# Tuning a minibinder against a phage XkdN-like protein

The starting design was a 79-residue helical minibinder against a phage XkdN-like protein from a Bacillota bacterium, possibly a single domain of it. All structures and binding changes described here were computed, and none was checked by experiment.

Target: MTTLPDMAGTPRIVEIKGKEYKVSPLDIDDLAEFETIVRMERNKALFRSLKDSGLENEVIAEAIGATAAKPVSIKDIDDNMGSMIGTRFLMWSALKKNHPEIKLEEMGKLITLENFEDVKKVVSELGGKAVKERKNVSRSL

Starting design: MSKREEALELFEELLQEAKKSDNESEKISADSIEEIYEVLKESGTSAEKVLKIYKAFKEPIKELAEFERERERERERER

Predicted structure:
């Protein structure tokens, strides 16, 4: 995967599966939506872990009920930016402004095991900047 | 109908709305919601706990739907 020069004024372009895509910065709304995704993924992961442990359904339901409404922490966001689901969503978020025809479900076909680490690096850079900007807004409130 | 059955119907309605949604985030979430619904259905979980779990999933699903509606408004402006 070929990366763009990092000098000022040059749009960031990422090559995915032989095609070039123009990447936009993540904004506060992208992060807010990602936080909602992370909450859903946290709850799904808890459910799967409890089910795989062989617990009774009532115990599973009680554990989910105790945690499902909890707010997403910054650690939860950081932990999920590098996940396969987080990378897919955040790359899609970065593409949708310049490539509105790309649907989230199609990202699973664009991101492969071969290019995942390169895509993850791009996402991590974009997400890290956006998370820092969101912290500053929360502090001022 | 018992209060538990009423709460389970709310959860099932949420699942069916997610399955029919044009919102891609809601559609992706539908499979996970279905698995949790099946666990709740086969448990002795109280109506109160079913409702608590229902609300915890309903809120983010509504938020995801609103994000997509705003994107759709933006696309229409740019046409």
């Amino acid at each position: 995967m070929t990366t763009l020069p990092d000098m000022a004024g040059t749009p960031r372009i990422v090559e995915i599966k032989g095609k070039e895509y123009k990447v936009s910065p993540l904004d506060i709304d992208d992060l807010a939506e990602f936080e909602t995704i992370v909450r859903m993924e946290r709850n799904k992961a808890l459910f799967r872990s409890l089910k795989d442990s062989g617990l009774e359904n009532e115990v599973i339901a009680e554990a989910i009920g105790a945690t499902a409404a909890k707010p997403v922490s910054i650690k939860d966001i950081d932990d999920n930016m590098g996940s396969m689901i987080g990378t897919r969503f955040l790359m899609w978020s970065a593409l949708k402004k310049n490539h509105p025809e790309i649907k989230l479900e199609e990202m699973g076909k664009l991101i492969t095991l071969e290019n995942f680490e390169d895509v993850k690096k791009v996402v991590s850079e974009l997400g890290g900047k956006a998370v820092k900007e969101r912290k500053n807004v929360s502090r001022s409130l | 109908m018992s209060k538990r059955e009423e709460a389970l119907e709310l959860f099932e309605e949420l699942l069916q709305e997610a399955k029919k949604s044009d919102n891609e985030s809601e559609k992706i979430s539908a499979d996970s919601i279905e698995e949790i619904y099946e666990v709740l259905k086969e448990s002795g979980t109280s109506a109160e706990k079913v409702l608590k779990i229902y609300k915890a999933f309903k809120e983010p699903i509504k938020e995801l739907a609103e994000f997509e509606r705003e994107r759709e408004r933006e696309r229409e402006r740019e046409r």

The binder lay across a mostly helical surface. Its second helix set E35, I36 and V39 against target F47, while its third ran from target E62 and G65, past M40 and T36, to E33 and W92. Each step was compared with the incumbent, the best design up to that point.

## Step 1: S43->A

Given S43->A, the model expected improved binding. In the binder's second helix, serine had rested against target N57, and alanine touched both N57 and E58. The hydroxyl had no evident hydrogen bond to the target, so a small, helix-favoring methyl group may have suited the spot better. This variant became the incumbent.

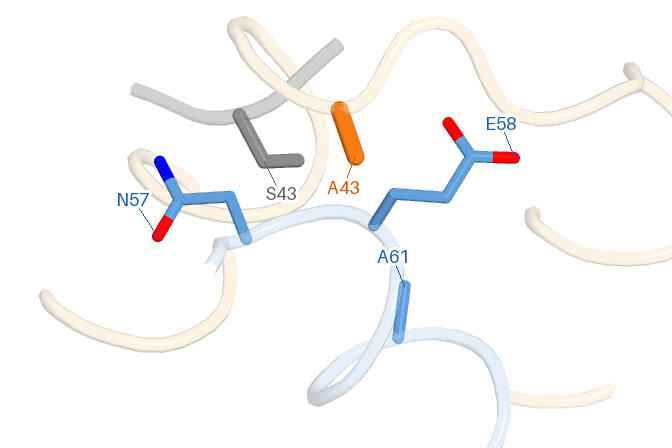
S43->A near target N57, E58 and A61, with the old side chain gray, the new one orange and target residues blue. Throughout, dashed lines are the polar contacts of just the one model drawn; the text follows the consensus of the predictions, so the two can differ.

## Step 2: R71->S

R71->S made predicted binding far weaker. From the third helix, arginine had formed a salt bridge with target E33 and leaned on W92, despite the like charge of target K96 nearby. With serine, the binder could not be placed reliably, suggesting that arginine's reach and charge anchored this end. The incumbent stayed.

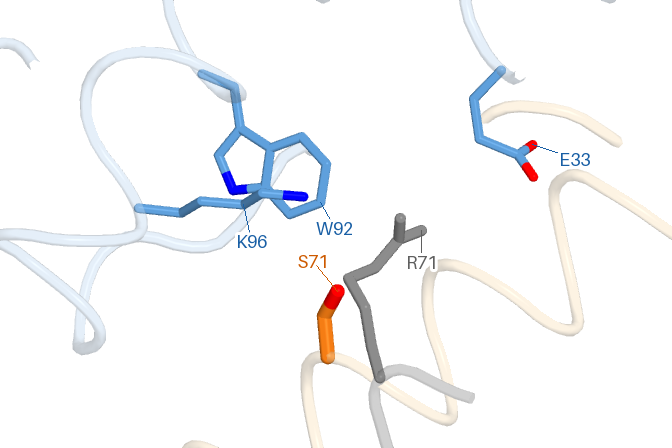
R71->S near target E33, W92 and K96.

## Step 3: V39->R

The V39->R variant was computed to bind far less tightly than the incumbent. Valine in the second helix had nestled among target F47, N57 and I60. Arginine left the binding mode uncertain, probably because a long, charged side chain fitted badly in this largely nonpolar niche. Valine was kept.

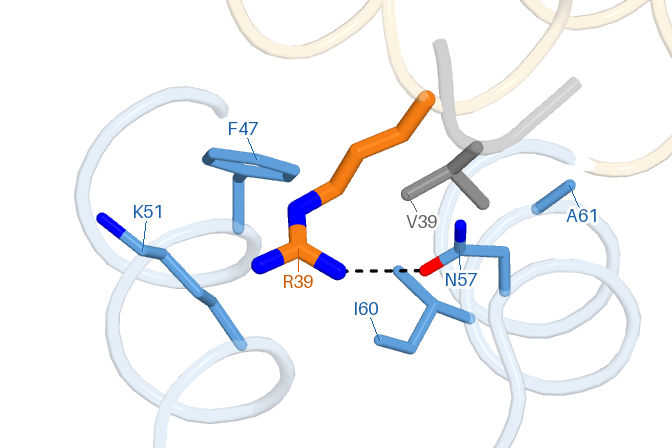
V39->R near target F47, K51, N57, I60 and A61.

## Step 4: E63->K

With E63->K, the model expected greatly diminished binding. This third-helix glutamate had hydrogen-bonded to target T36 and paired with target R39. Lysine only grazed T36 and could not accept a hydrogen bond. Binder E59 took over the salt bridge to R39, apparently without making up the loss, and the mutation was dropped.

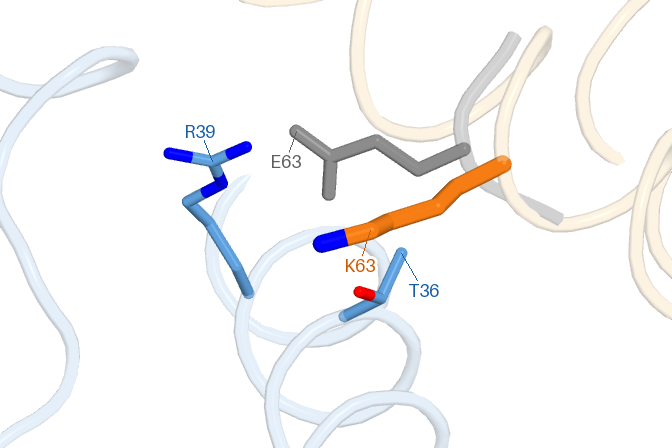
E63->K near target T36 and R39.

## Step 5: E63->Y and R75->Y

Together, E63->Y and R75->Y made predicted binding much weaker, and no trustworthy arrangement of the complex emerged. Binder E63 had engaged target T36 and R39, whereas R75, farther along the same helix, had no consistent partner. Losing the glutamate was the likelier cause, but the paired change could not establish that. Neither mutation was kept.

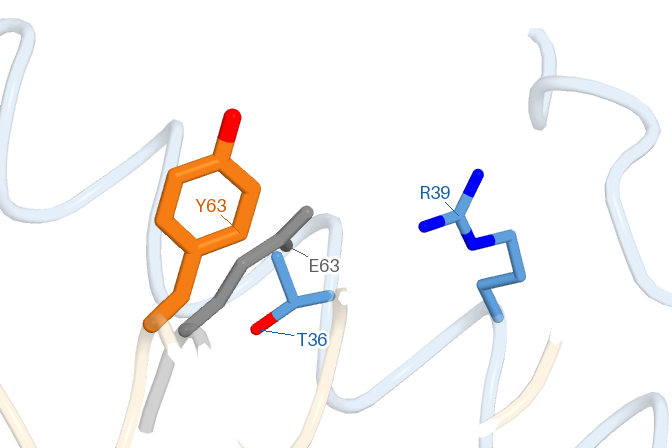
E63->Y near target T36 and R39.

## Step 6: K49->R and I61->V

The variant carrying K49->R and I61->V, both in the third helix, was predicted to bind less tightly than the incumbent. Arginine touched target E62 but lacked lysine's salt bridge to it. Valine, shorter than isoleucine, almost lost contact with target M40. Either loss could have mattered, and both mutations were discarded.

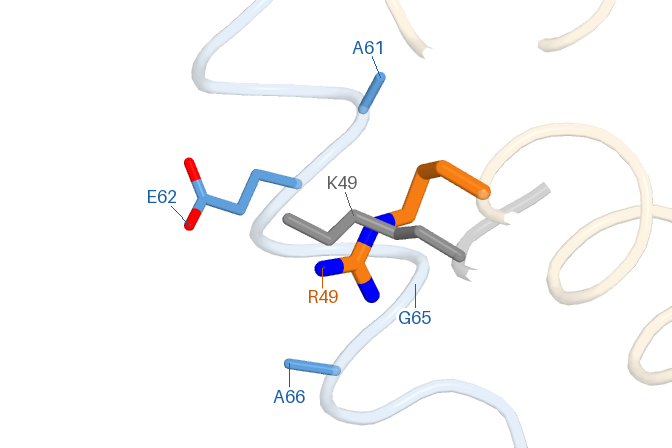
K49->R near target A61, E62, G65 and A66.

## Step 7: S32->F

For S32->F, the model expected better binding. Serine in the second helix had reached only target K44, while phenylalanine spread across M40, K44 and F47, plausibly burying nonpolar surface that serine left open. Elsewhere, binder F57, F67 and R71 gained contacts with target A68, D29 and K96, respectively. The variant became the incumbent.

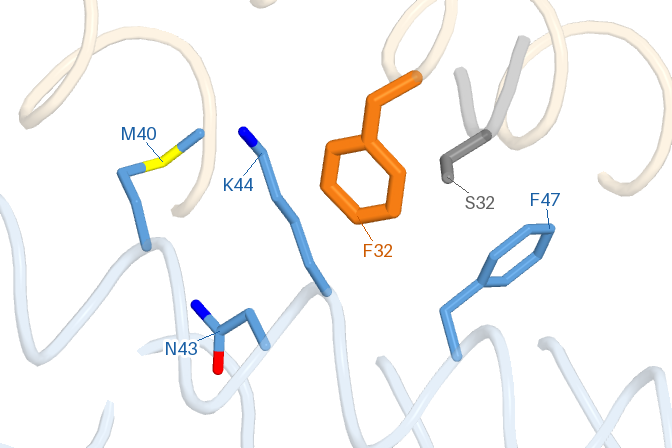
S32->F near target M40, N43, K44 and F47.

## Step 8: I36->V and K49->L

Combining I36->V and K49->L strengthened predicted binding. Valine preserved isoleucine's contact with target F47. Leucine gave up lysine's salt bridge to target E62 and its contact with G65, lying against A61 and E62 instead. Binder A43 picked up target E58, while binder F57 drew away from I64 and A68. This step alone could not divide the credit, and both mutations were carried forward.

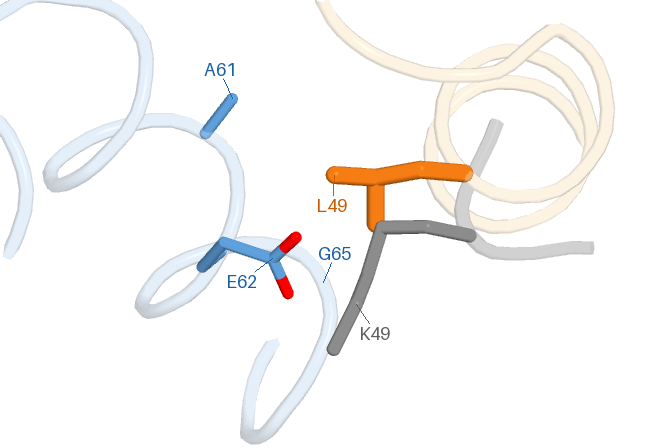
K49->L near target A61, E62 and G65.

## Step 9: I28->E

The I28->E variant bound more tightly than the incumbent in the model. Isoleucine in the second helix had merely brushed target K44 and R88. Glutamate formed a salt bridge with R88, and an acid probably suited these basic neighbors better than a poorly buried hydrocarbon. Binder F57 also regained target I64 and A68. This became the incumbent.

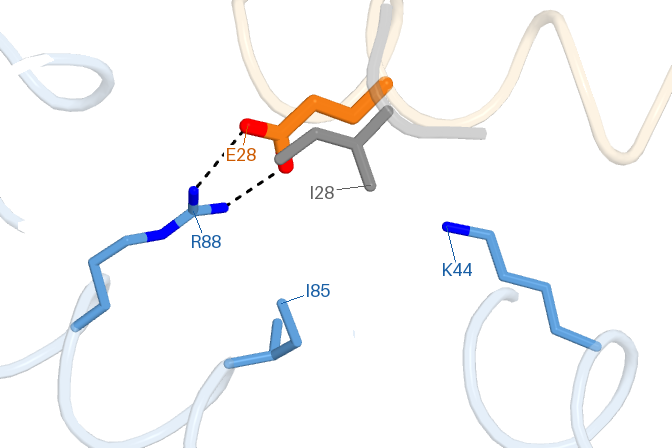
I28->E near target K44, I85 and R88.

## Step 10: S29->L

Given S29->L, the model expected diminished binding. The second-helix serine had hydrogen-bonded to target K44, and leucine traded that bond for contact with M40. Binder F57 and F67 also gained contacts, with target M40 and D29, yet the polar bond seemed worth more than the added packing. Serine stayed.

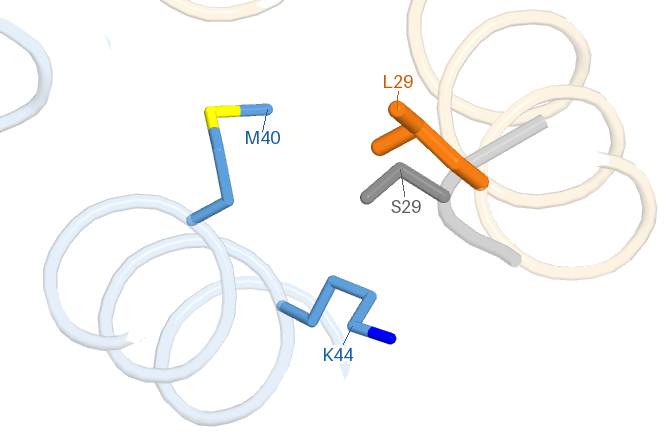
S29->L near target M40 and K44.

## Step 11: E63->W

E63->W made computed binding far weaker. Tryptophan lost glutamate's hydrogen bond to target T36 and lay against E33 as the binder shifted. Binder L40 and F57 found new contacts, but N23 lost its hydrogen bond to target E33, and E24 left target L104. The bulky ring probably could not fit the original arrangement, and it was not kept.

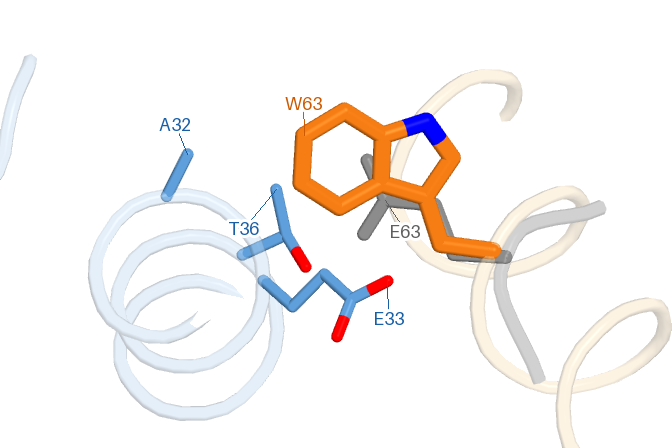
E63->W near target A32, E33 and T36, with the old binder overlaid on the new pose.

## Step 12: L40->V

The L40->V variant was predicted to bind less tightly than the incumbent. Both side chains only skimmed target A61, so the local contacts did not explain the result. Farther off, binder N23 and E24 lost contacts while F57 and F67 gained some. Valine's weaker helix preference may have unsettled the second helix. Leucine remained.

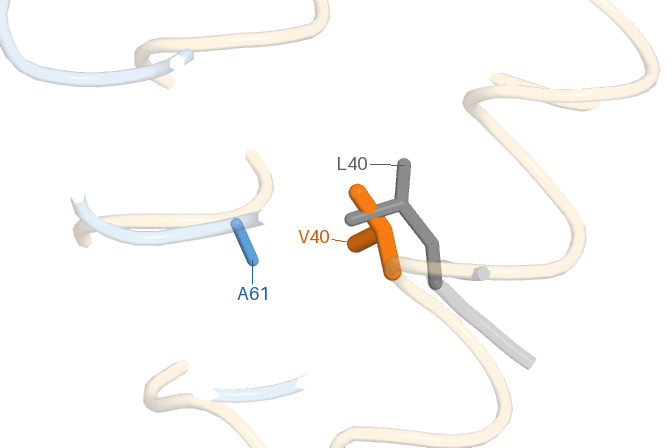
L40->V near target A61.

## Step 13: F32->S

With the reversion F32->S, the model expected poorer binding. Phenylalanine had covered target M40, N43, K44 and F47, and serine retained only K44. Binder F57 also lost target I64 and A68. This mirrored step 7 and supported the value of a large nonpolar group here, so the incumbent stood.

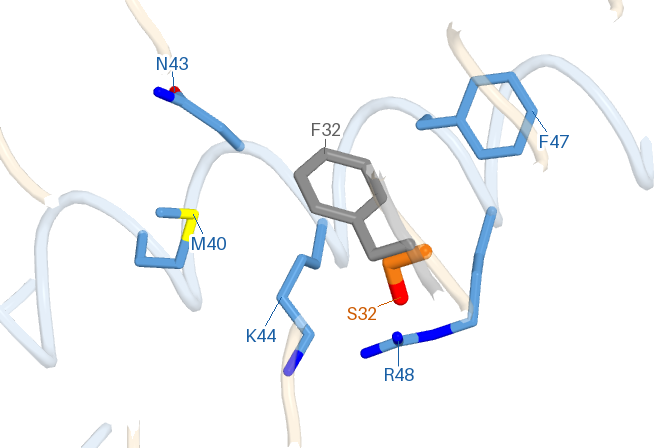
F32->S near target M40, N43, K44, F47 and R48.

## Step 14: L49->K

Reverting with L49->K weakened predicted binding. Lysine restored the salt bridge to target E62 and touched G65, but gave up leucine's contact with A61. Binder T45 reached A61 instead, while N23 and E24 lost distant contacts. This change isolated position 49 and suggested that leucine's packing outweighed an exposed charge pair. Leucine was retained.

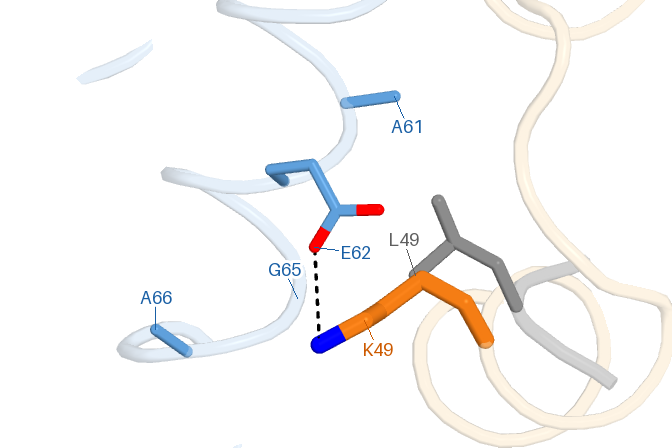
L49->K near target A61, E62, G65 and A66.

## Step 15: E42->D

The E42->D variant was computed to bind about as tightly as the incumbent. Both acids hydrogen-bonded to target N57 from the second helix, so the shorter reach seemed tolerable. With no clear gain, glutamate stayed.

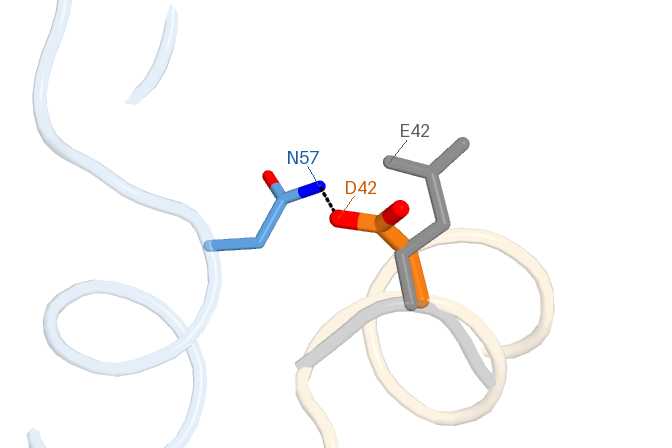
E42->D near target N57.

## Step 16: L49->V

Given L49->V, the model expected diminished binding. Valine still touched target E62 but no longer reached A61. Binder T45 gained E62, while N23, E24 and S25 lost contacts with target E33, L104 and I37. Being nonpolar was apparently not enough without leucine's length, and the incumbent stood.

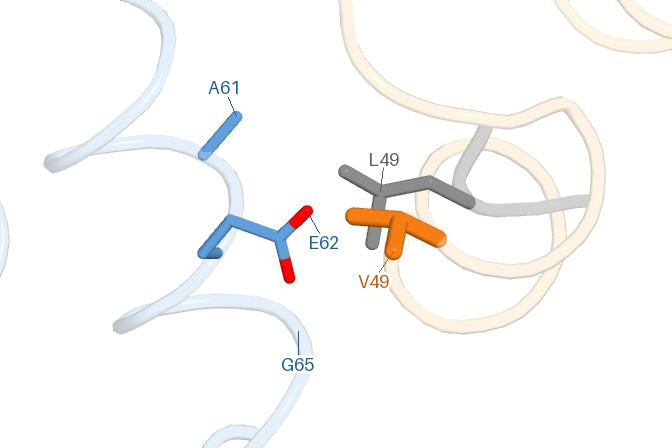
L49->V near target A61, E62 and G65.

## The resulting design

The best design came from step 9 and carried I28->E, S32->F, I36->V, S43->A and K49->L. It had a confidently modelled interface and was predicted to bind far better than the start.

Final design: MSKREEALELFEELLQEAKKSDNESEKESADFIEEVYEVLKEAGTSAELVLKIYKAFKEPIKELAEFERERERERERER

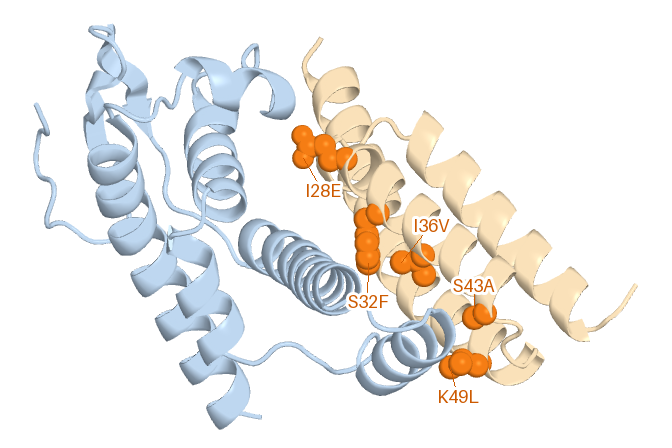
The final complex, with the target pale blue, the binder pale orange and side chains differing from the start as orange spheres.

## What this target wants

The predictions favored a nonpolar center: an aromatic ring at binder position 32 over target M40, K44 and F47, and a compact hydrophobic residue at 39 beside F47 and I60. They also preferred alanine at 43 and leucine at 49, where it reached target A61. Valine at 36 was never tested alone.

Around that center, they favored matched polar partners: binder R71 with target E33, E63 with T36, E28 with R88, and S29 with K44. Either acid served at binder position 42.

The largest predicted losses came from putting arginine at 39, shortening R71 to serine, or replacing E63 with a basic or aromatic residue. The predictions also argued against valine at 40 or 49, lysine at 49, and trading the hydrogen bond at 29 for extra packing.